# Editing a nanobody against a bacterial cupin domain

The surface covered by the nanobody consisted of several strands and an adjoining loop on a bacterial cupin type-2 domain-containing protein. Every structure and binding outcome here was computed, and none was measured.

Target sequence: MPATTFTNLAKEVDIPDDGTISKTLYQDDRLKVVLFGFAAGQELSEHTAAVPAVLQFLDGEATVTLGGDEFVSQPNTFVHMPANLPHSIAAKKPTRMLLLLLKTPK

Starting nanobody: QVQLQESGGGLVQAGGSLRLSCTTSGLTYDLHPLSWFRQAPGEEREFVGAIIWALEVTDYADSVKGRFTISRDNAKNTFYLQMNSLKTEDTAVYYCAASTTWRFRYPESYDYWGQGTQVTVSS

In silico complex, binder last:
Amino acid sequence: MPATTFTNLAKEVDIPDDGTISKTLYQDDRLKVVLFGFAAGQELSEHTAAVPAVLQFLDGEATVTLGGDEFVSQPNTFVHMPANLPHSIAAKKPTRMLLLLLKTPK
Amino acid sequence: QVQLQESGGGLVQAGGSLRLSCTTSGLTYDLHPLSWFRQAPGEEREFVGAIIWALEVTDYADSVKGRFTISRDNAKNTFYLQMNSLKTEDTAVYYCAASTTWRFRYPESYDYWGQGTQVTVSS
């Protein structure tokens, strides 16, 4: 199986003036990689996921909630979340965020 | 053009089950949250649940958790609402909808709507 390579993740999405874009960059039975581009003021509503996940913020600034705790992201902020942890994201500025879903093959 | 079409509504006794279908055209599921809403006469539209493909998440209103299940058939551009243990208060017109934003619990965030299918739960 060949490697999947992105030499500049920030170039993989163009953030719209208003709205949110997402792009699945890679997917198999163990890993799904999605890149989000949030315009300022865009939100990802609070939810849970059944698998652990990583959020890697590339640029921008967003308010992040994690299980009742809240912080503001910076470029290069890394988050690991266990399964079933409630979380939300609200972009204050145009924000790019990488999502990794860590799946277990059945 | 983007189109959504509900089917599968009808009359069912309390405690019964019903499965609604939403057939879509002109959408890619990996770009849009897909949701079910319902509206009883004289009420505002109420969020029932959503499937968010990019996140691999289904999410539900508290009033239906454990009774309703959303699923998708990847091959058919169709997603479903399985409704079990139905109650008379579940009586409503059910709508499927697609959003261009990720504020998926709010009806004002949805740009594309089906025409609705009536579900009536008798006691």

Positions were numbered sequentially along each chain, without an antibody numbering scheme. Each variant was made from, and compared with, the best design so far, called the working design.

## The CDR2 and CDR3 loops

The predicted effect of R to K at position 105, in the binder's CDR3, was neutral. The edit preserved a positive charge, but neither the starting design nor the variant docked convincingly, so no contacts could be compared. The starting sequence remained the working design.

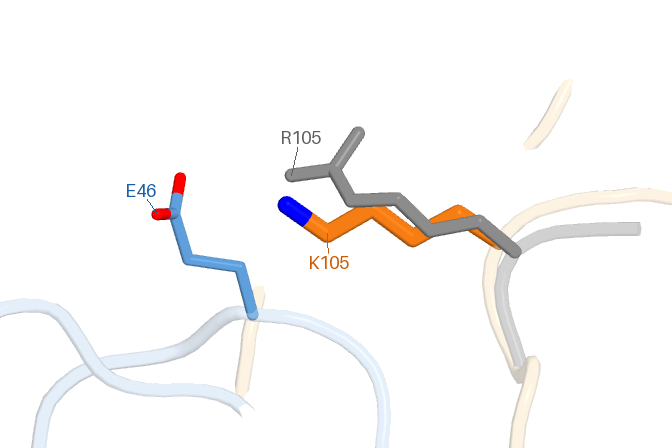
R to K at binder position 105 near target E46, with the old side chain gray, the new one orange and target residues blue. Throughout, dashed lines are the polar contacts of just the one model drawn; the text counts only contacts that most of the models share.

With E to S at position 56, in CDR2, interaction with the target was predicted to be disfavoured. Serine removed a negative charge and shortened the side chain, but the binder's placement remained too uncertain to explain the result.

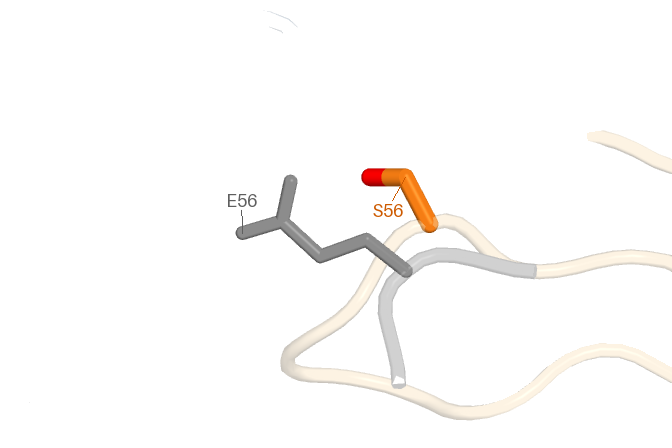
E to S at position 56, with the old binder overlaid on the new pose and no target residue near enough to draw.

E to A at position 56 was modelled as a probably worse binder. Alanine left only a methyl group in place of the acidic side chain, and again there were no dependable contacts to interpret.

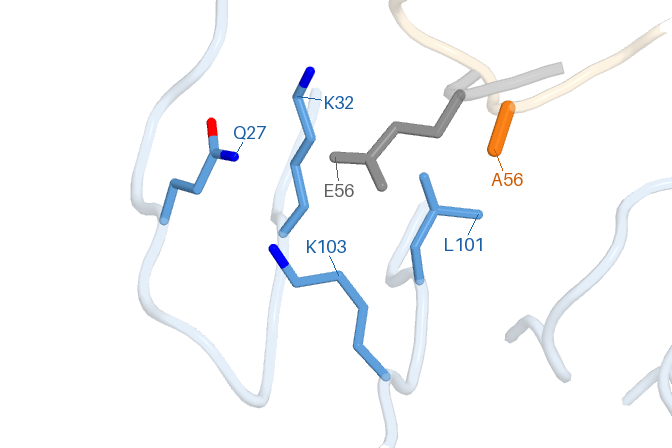
E to A at position 56, with target Q27, K32, L101 and K103.

The computed effect of D to N at position 59, also in CDR2, was a reduction in binding. The edit removed a charge while roughly preserving shape. Without a settled pose, the cause was unclear.

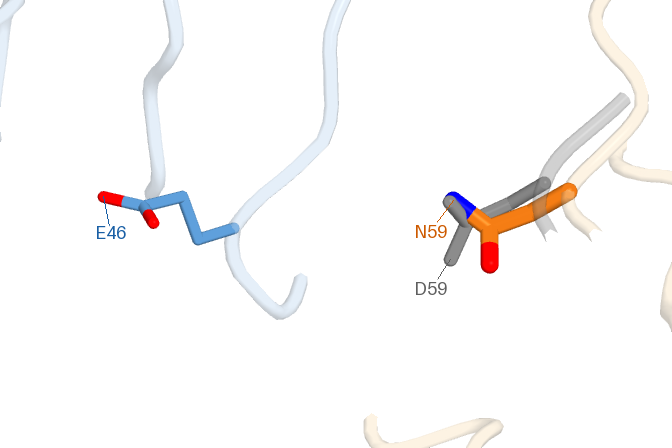
D to N at position 59, with target E46.

Under F to P at position 104, in CDR3, binding was expected to suffer. Proline restricts the backbone and lacks an amide hydrogen, but the uncertain model could not show whether either mattered.

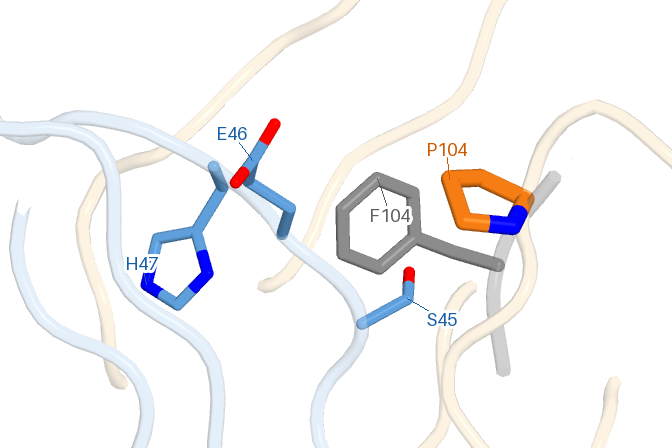
F to P at position 104, with target S45, E46 and H47.

L to R at position 55, in CDR2, probably made a worse binder, according to the prediction. A long, charged side chain replaced a hydrophobic one, with no reliable docking before or after.

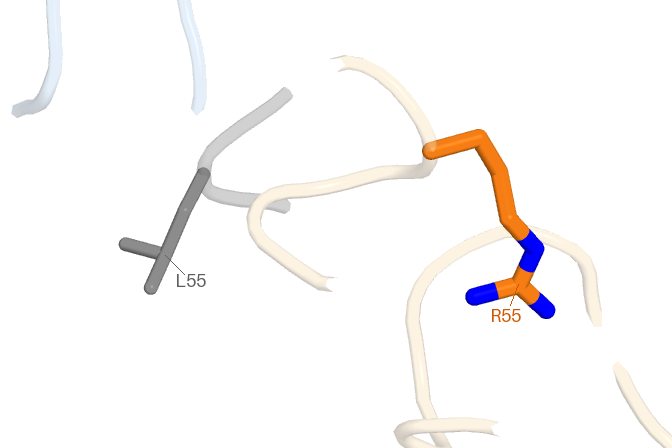
L to R at position 55, with the old binder overlaid on the new pose and no target residue near enough to draw.

For E to W at position 56, the predicted effect was a reduction in binding. A bulky aromatic thus fared worse than glutamate, as the small residues had, and the pose stayed unresolved.

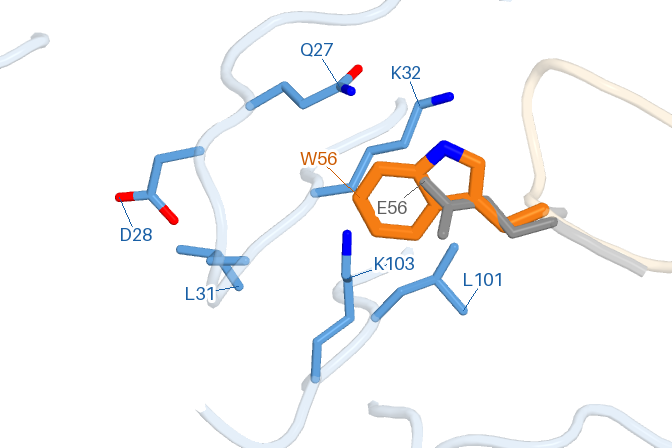
E to W at position 56, with target Q27, D28, L31, K32, L101 and K103.

With E to F at position 56 and T to Y at position 100, in CDR3, the modelled interaction was disfavoured. No trustworthy interface emerged, and the effects of the two aromatics could not be separated. The working design was still the starting sequence.

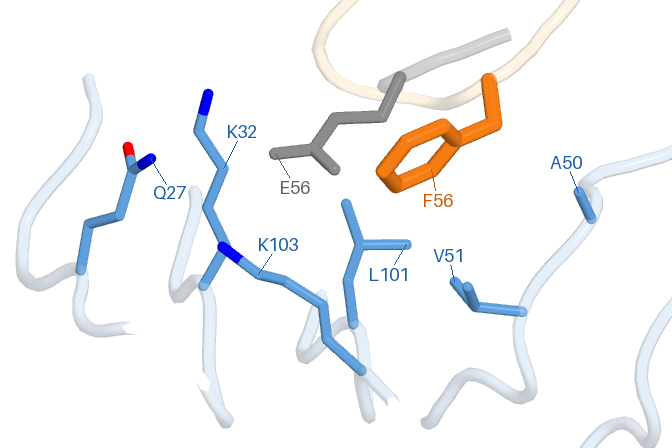
E to F at position 56, with target Q27, K32, A50, V51, L101 and K103.

W to E at position 53, in CDR2, together with W to L at position 102, in CDR3, gave a probably better binder in the prediction. A defined pose appeared. Binder E53 hydrogen-bonded through its backbone to target K32. Binder L102 nestled against target T20, F36, F38 and L44 and formed a main-chain hydrogen bond with target S45.

Leucine plausibly fitted this largely hydrophobic patch better than the bulkier tryptophan, although neither edit was tested alone. Both entered the working design.

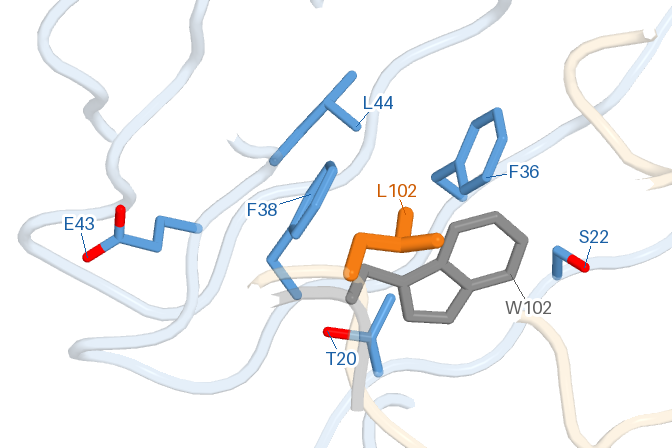
W to L at position 102, with target T20, S22, F36, F38, E43 and L44.

The predicted effect of L to Q at position 102 with F to R at position 104 was a large reduction in binding. The defined pose disappeared, and with it the contacts of binder L102 and the hold of binder F104 on target S45. Making both side chains polar may have removed a hydrophobic anchor, though their shares of the loss were unknown. The pair was discarded.

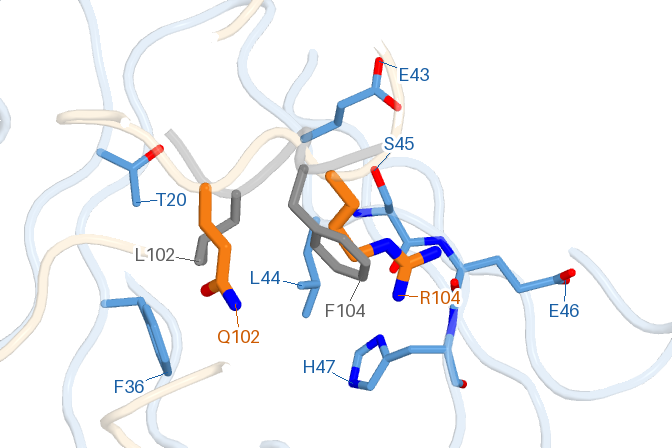
L to Q at position 102 and F to R at position 104, overlaid on the earlier design's pose, with target T20, F36 and E43 through H47.

Under R to K at position 105, now made in the docked working design, interaction was predicted to be favoured. Arginine had only grazed target S45 and E46, whereas lysine lay against S45 and hydrogen-bonded to the E46 backbone. Elsewhere, binder L31 gained contact with target T20, and binder T101 lost its packing against target Q42.

The slimmer lysine may have fitted the target loop more closely. Its earlier neutral result suggested that an edit's value can depend on the rest of the sequence. K105 was carried forward.

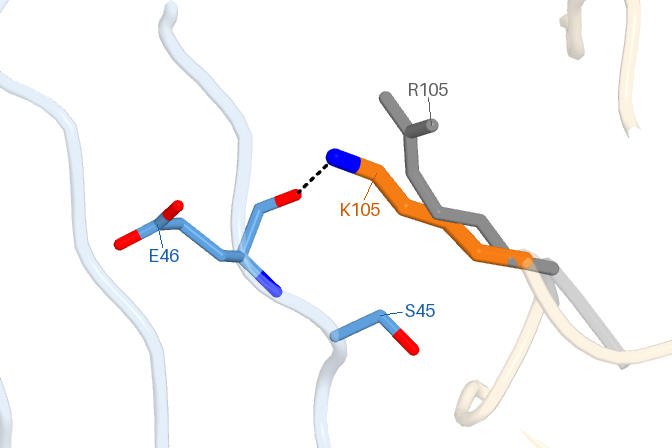
R to K at position 105, with target S45 and E46.

## The CDR1 edge

P to A at position 33, in CDR1, was computed to give a probably better binder. Neither residue touched the target consistently, but the neighbouring contacts changed. Binder L31 let go of target T20 and I21, while binder H32 settled against both and hydrogen-bonded to the T20 backbone. Removing proline's constraint may have let the loop present its histidine. A33 joined the working design.

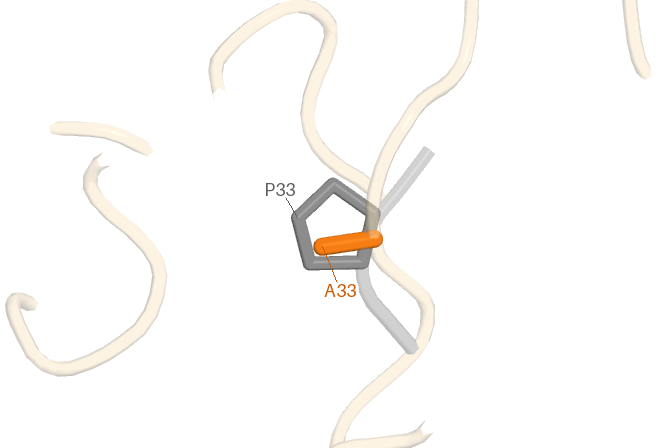
P to A at position 33, with no target residue near enough to draw.

## CDR3 along the target's E43 strand

The predicted effect of R to D at position 103 was a reduction in binding. Arginine had formed a salt bridge with target E43. Aspartate retained the packing and main-chain hydrogen bond there and added a hydrogen bond to target S45, but brought two negative charges together. Exchanging attraction for repulsion probably outweighed the new bond, and R103 stayed.

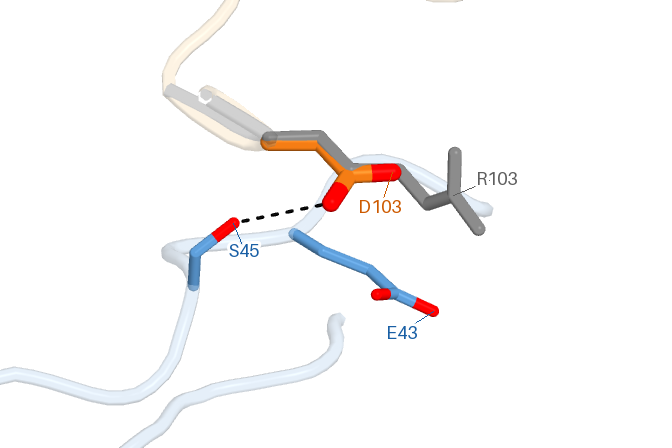
R to D at position 103, with target E43 and S45.

With T to S at position 101 and R to D at position 103, interaction was again predicted to be disfavoured. Threonine had merely brushed target Q42, and serine made similarly faint contact with Q42 and target E43. Aspartate faced the same like charge as before, and the serine did not rescue it.

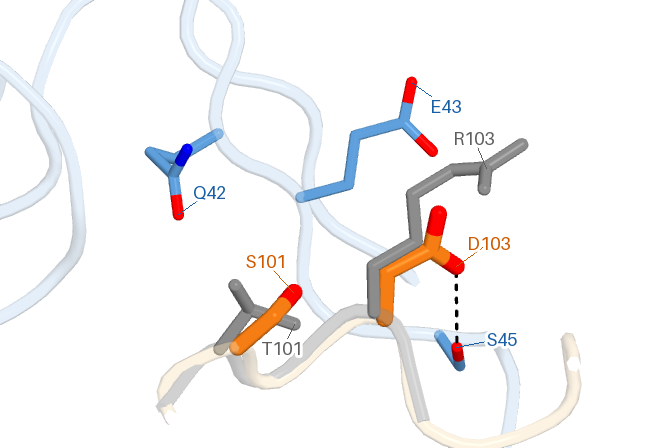
R to D at position 103 and T to S at position 101, with target Q42, E43 and S45.

E to T at position 53 with R to L at position 103 was modelled as probably a much worse binder. Threonine kept the backbone hydrogen bond to target K32. Leucine kept the packing and main-chain bond to target E43, but could not form the salt bridge. That loss likely contributed, although the contacts did not fully explain so large a drop, and the edit at 53 may also have mattered.

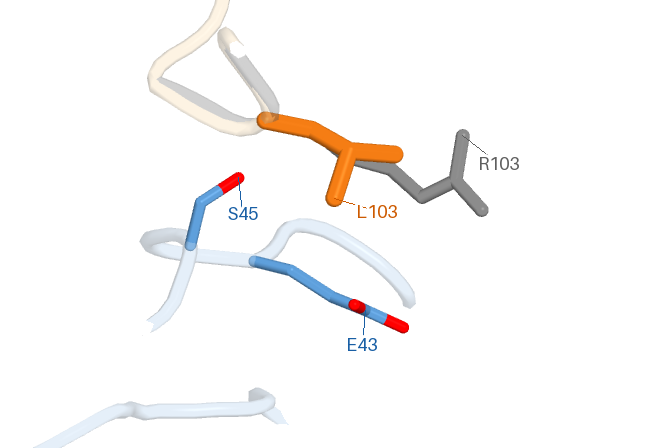
R to L at position 103, with target E43 and S45.

The computed effect of L to D at position 102 with R to K at position 103 was a large reduction in binding. Aspartate left target F36 and F38, lying along target E43, L44 and S45 and hydrogen-bonding to the latter two. Lysine touched E43 without arginine's salt bridge or main-chain bond.

The pose also shifted. Binder Y29 met target V13, I21 and K23, while binder H32 lost its bond to target T20 and its contact with I21, and binder A54 lost its bond to target K32. A charge was probably ill suited to the aromatic patch, but neither edit was isolated. The working design was unchanged.

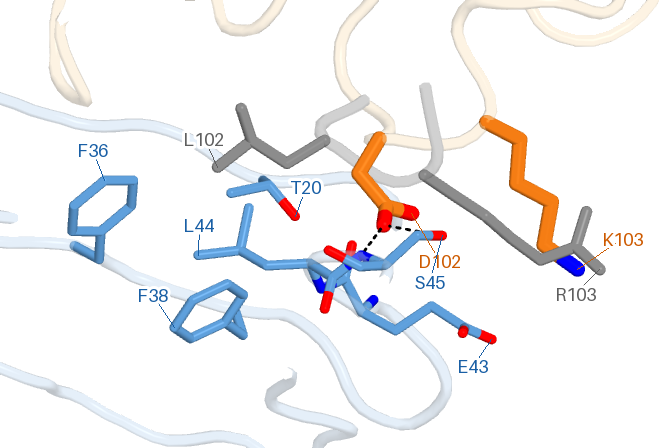
L to D at position 102 and R to K at position 103, with target T20, F36, F38, E43, L44 and S45.

## CDR2 against the target's F36 face

Under L to E at position 55, interaction was predicted to be strongly disfavoured. Leucine had rested against target F36, L44 and H47. Glutamate hydrogen-bonded to target H47 and H87 but kept only the packing with H47, which binder V57 stopped touching. The new bonds apparently could not repay the lost hydrophobic contact. Together with the earlier arginine result, this suggested that neither charge suited the position, and L55 was retained.

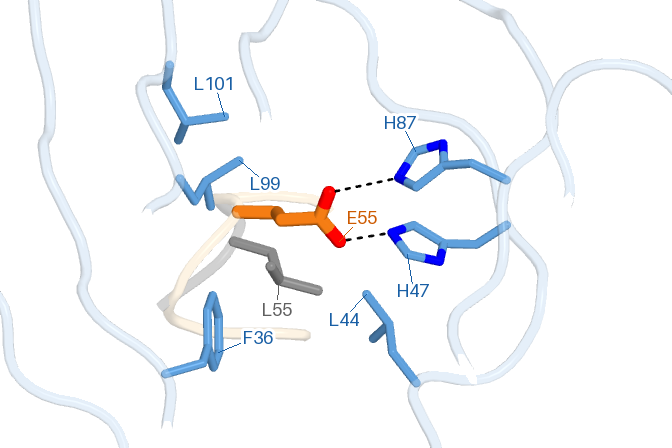
L to E at position 55, with target F36, L44, H47, H87, L99 and L101.

A to V at position 54 came out as probably neutral in the prediction. Valine preserved the backbone bond to target K32 and the contact with target F36, and also reached target V34. Meanwhile, binder H32 switched its hydrogen bond from target T20 to S22, and binder L55 lost contact with target H47. Gains and losses may have cancelled, and A54 stayed.

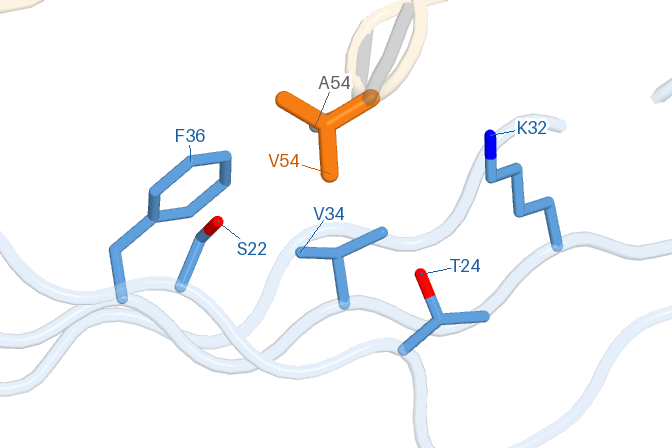
A to V at position 54, with target S22, T24, K32, V34 and F36.

## The interface as a whole

The best design carried four edits: P to A at position 33, W to E at position 53, W to L at position 102 and R to K at position 105. It was predicted to bind far better than the start, with moderate confidence in its interface.

Final nanobody: QVQLQESGGGLVQAGGSLRLSCTTSGLTYDLHALSWFRQAPGEEREFVGAIIEALEVTDYADSVKGRFTISRDNAKNTFYLQMNSLKTEDTAVYYCAASTTLRFKYPESYDYWGQGTQVTVSS

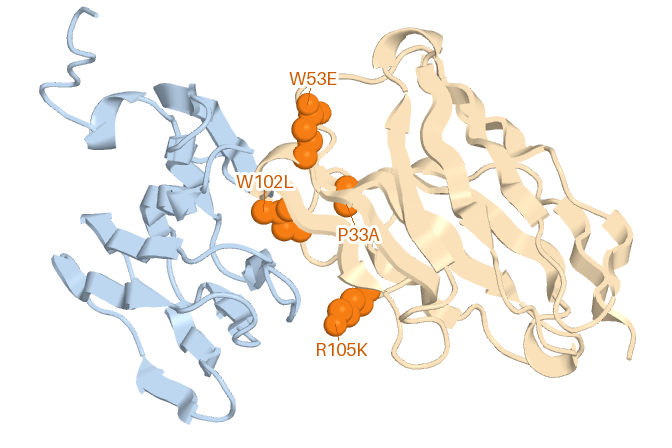
The whole final complex, with the target pale blue, the binder pale orange and side chains that differ from the start as orange spheres.

The predictions favoured a hydrophobic centre, with binder L55 and L102 covering target F36 and L44, and L102 also reaching F38. Around it, they favoured complementary charges. Binder R103 paired with target E43, while binder E56 formed salt bridges with target K32 and K103 and hydrogen-bonded to target Q27. Those contacts may explain the preference for glutamate at 56, although its replacements were tested before a pose was established.

Hydrogen bonds involving backbone atoms completed the modelled interface. Binder E53 and A54 held target K32, binder L102 and F104 held target S45, binder K105 reached target E46, and binder H32 reached target T20, apparently helped by alanine at 33. Binder V57, D59 and F104 lay against target H47.

The predictions argued against charge at binder position 55 and an acid at 103 and, less directly, against polar residues at 102 or proline at 104. They favoured keeping the hydrophobic packing and salt bridges over trading them for extra hydrogen bonds.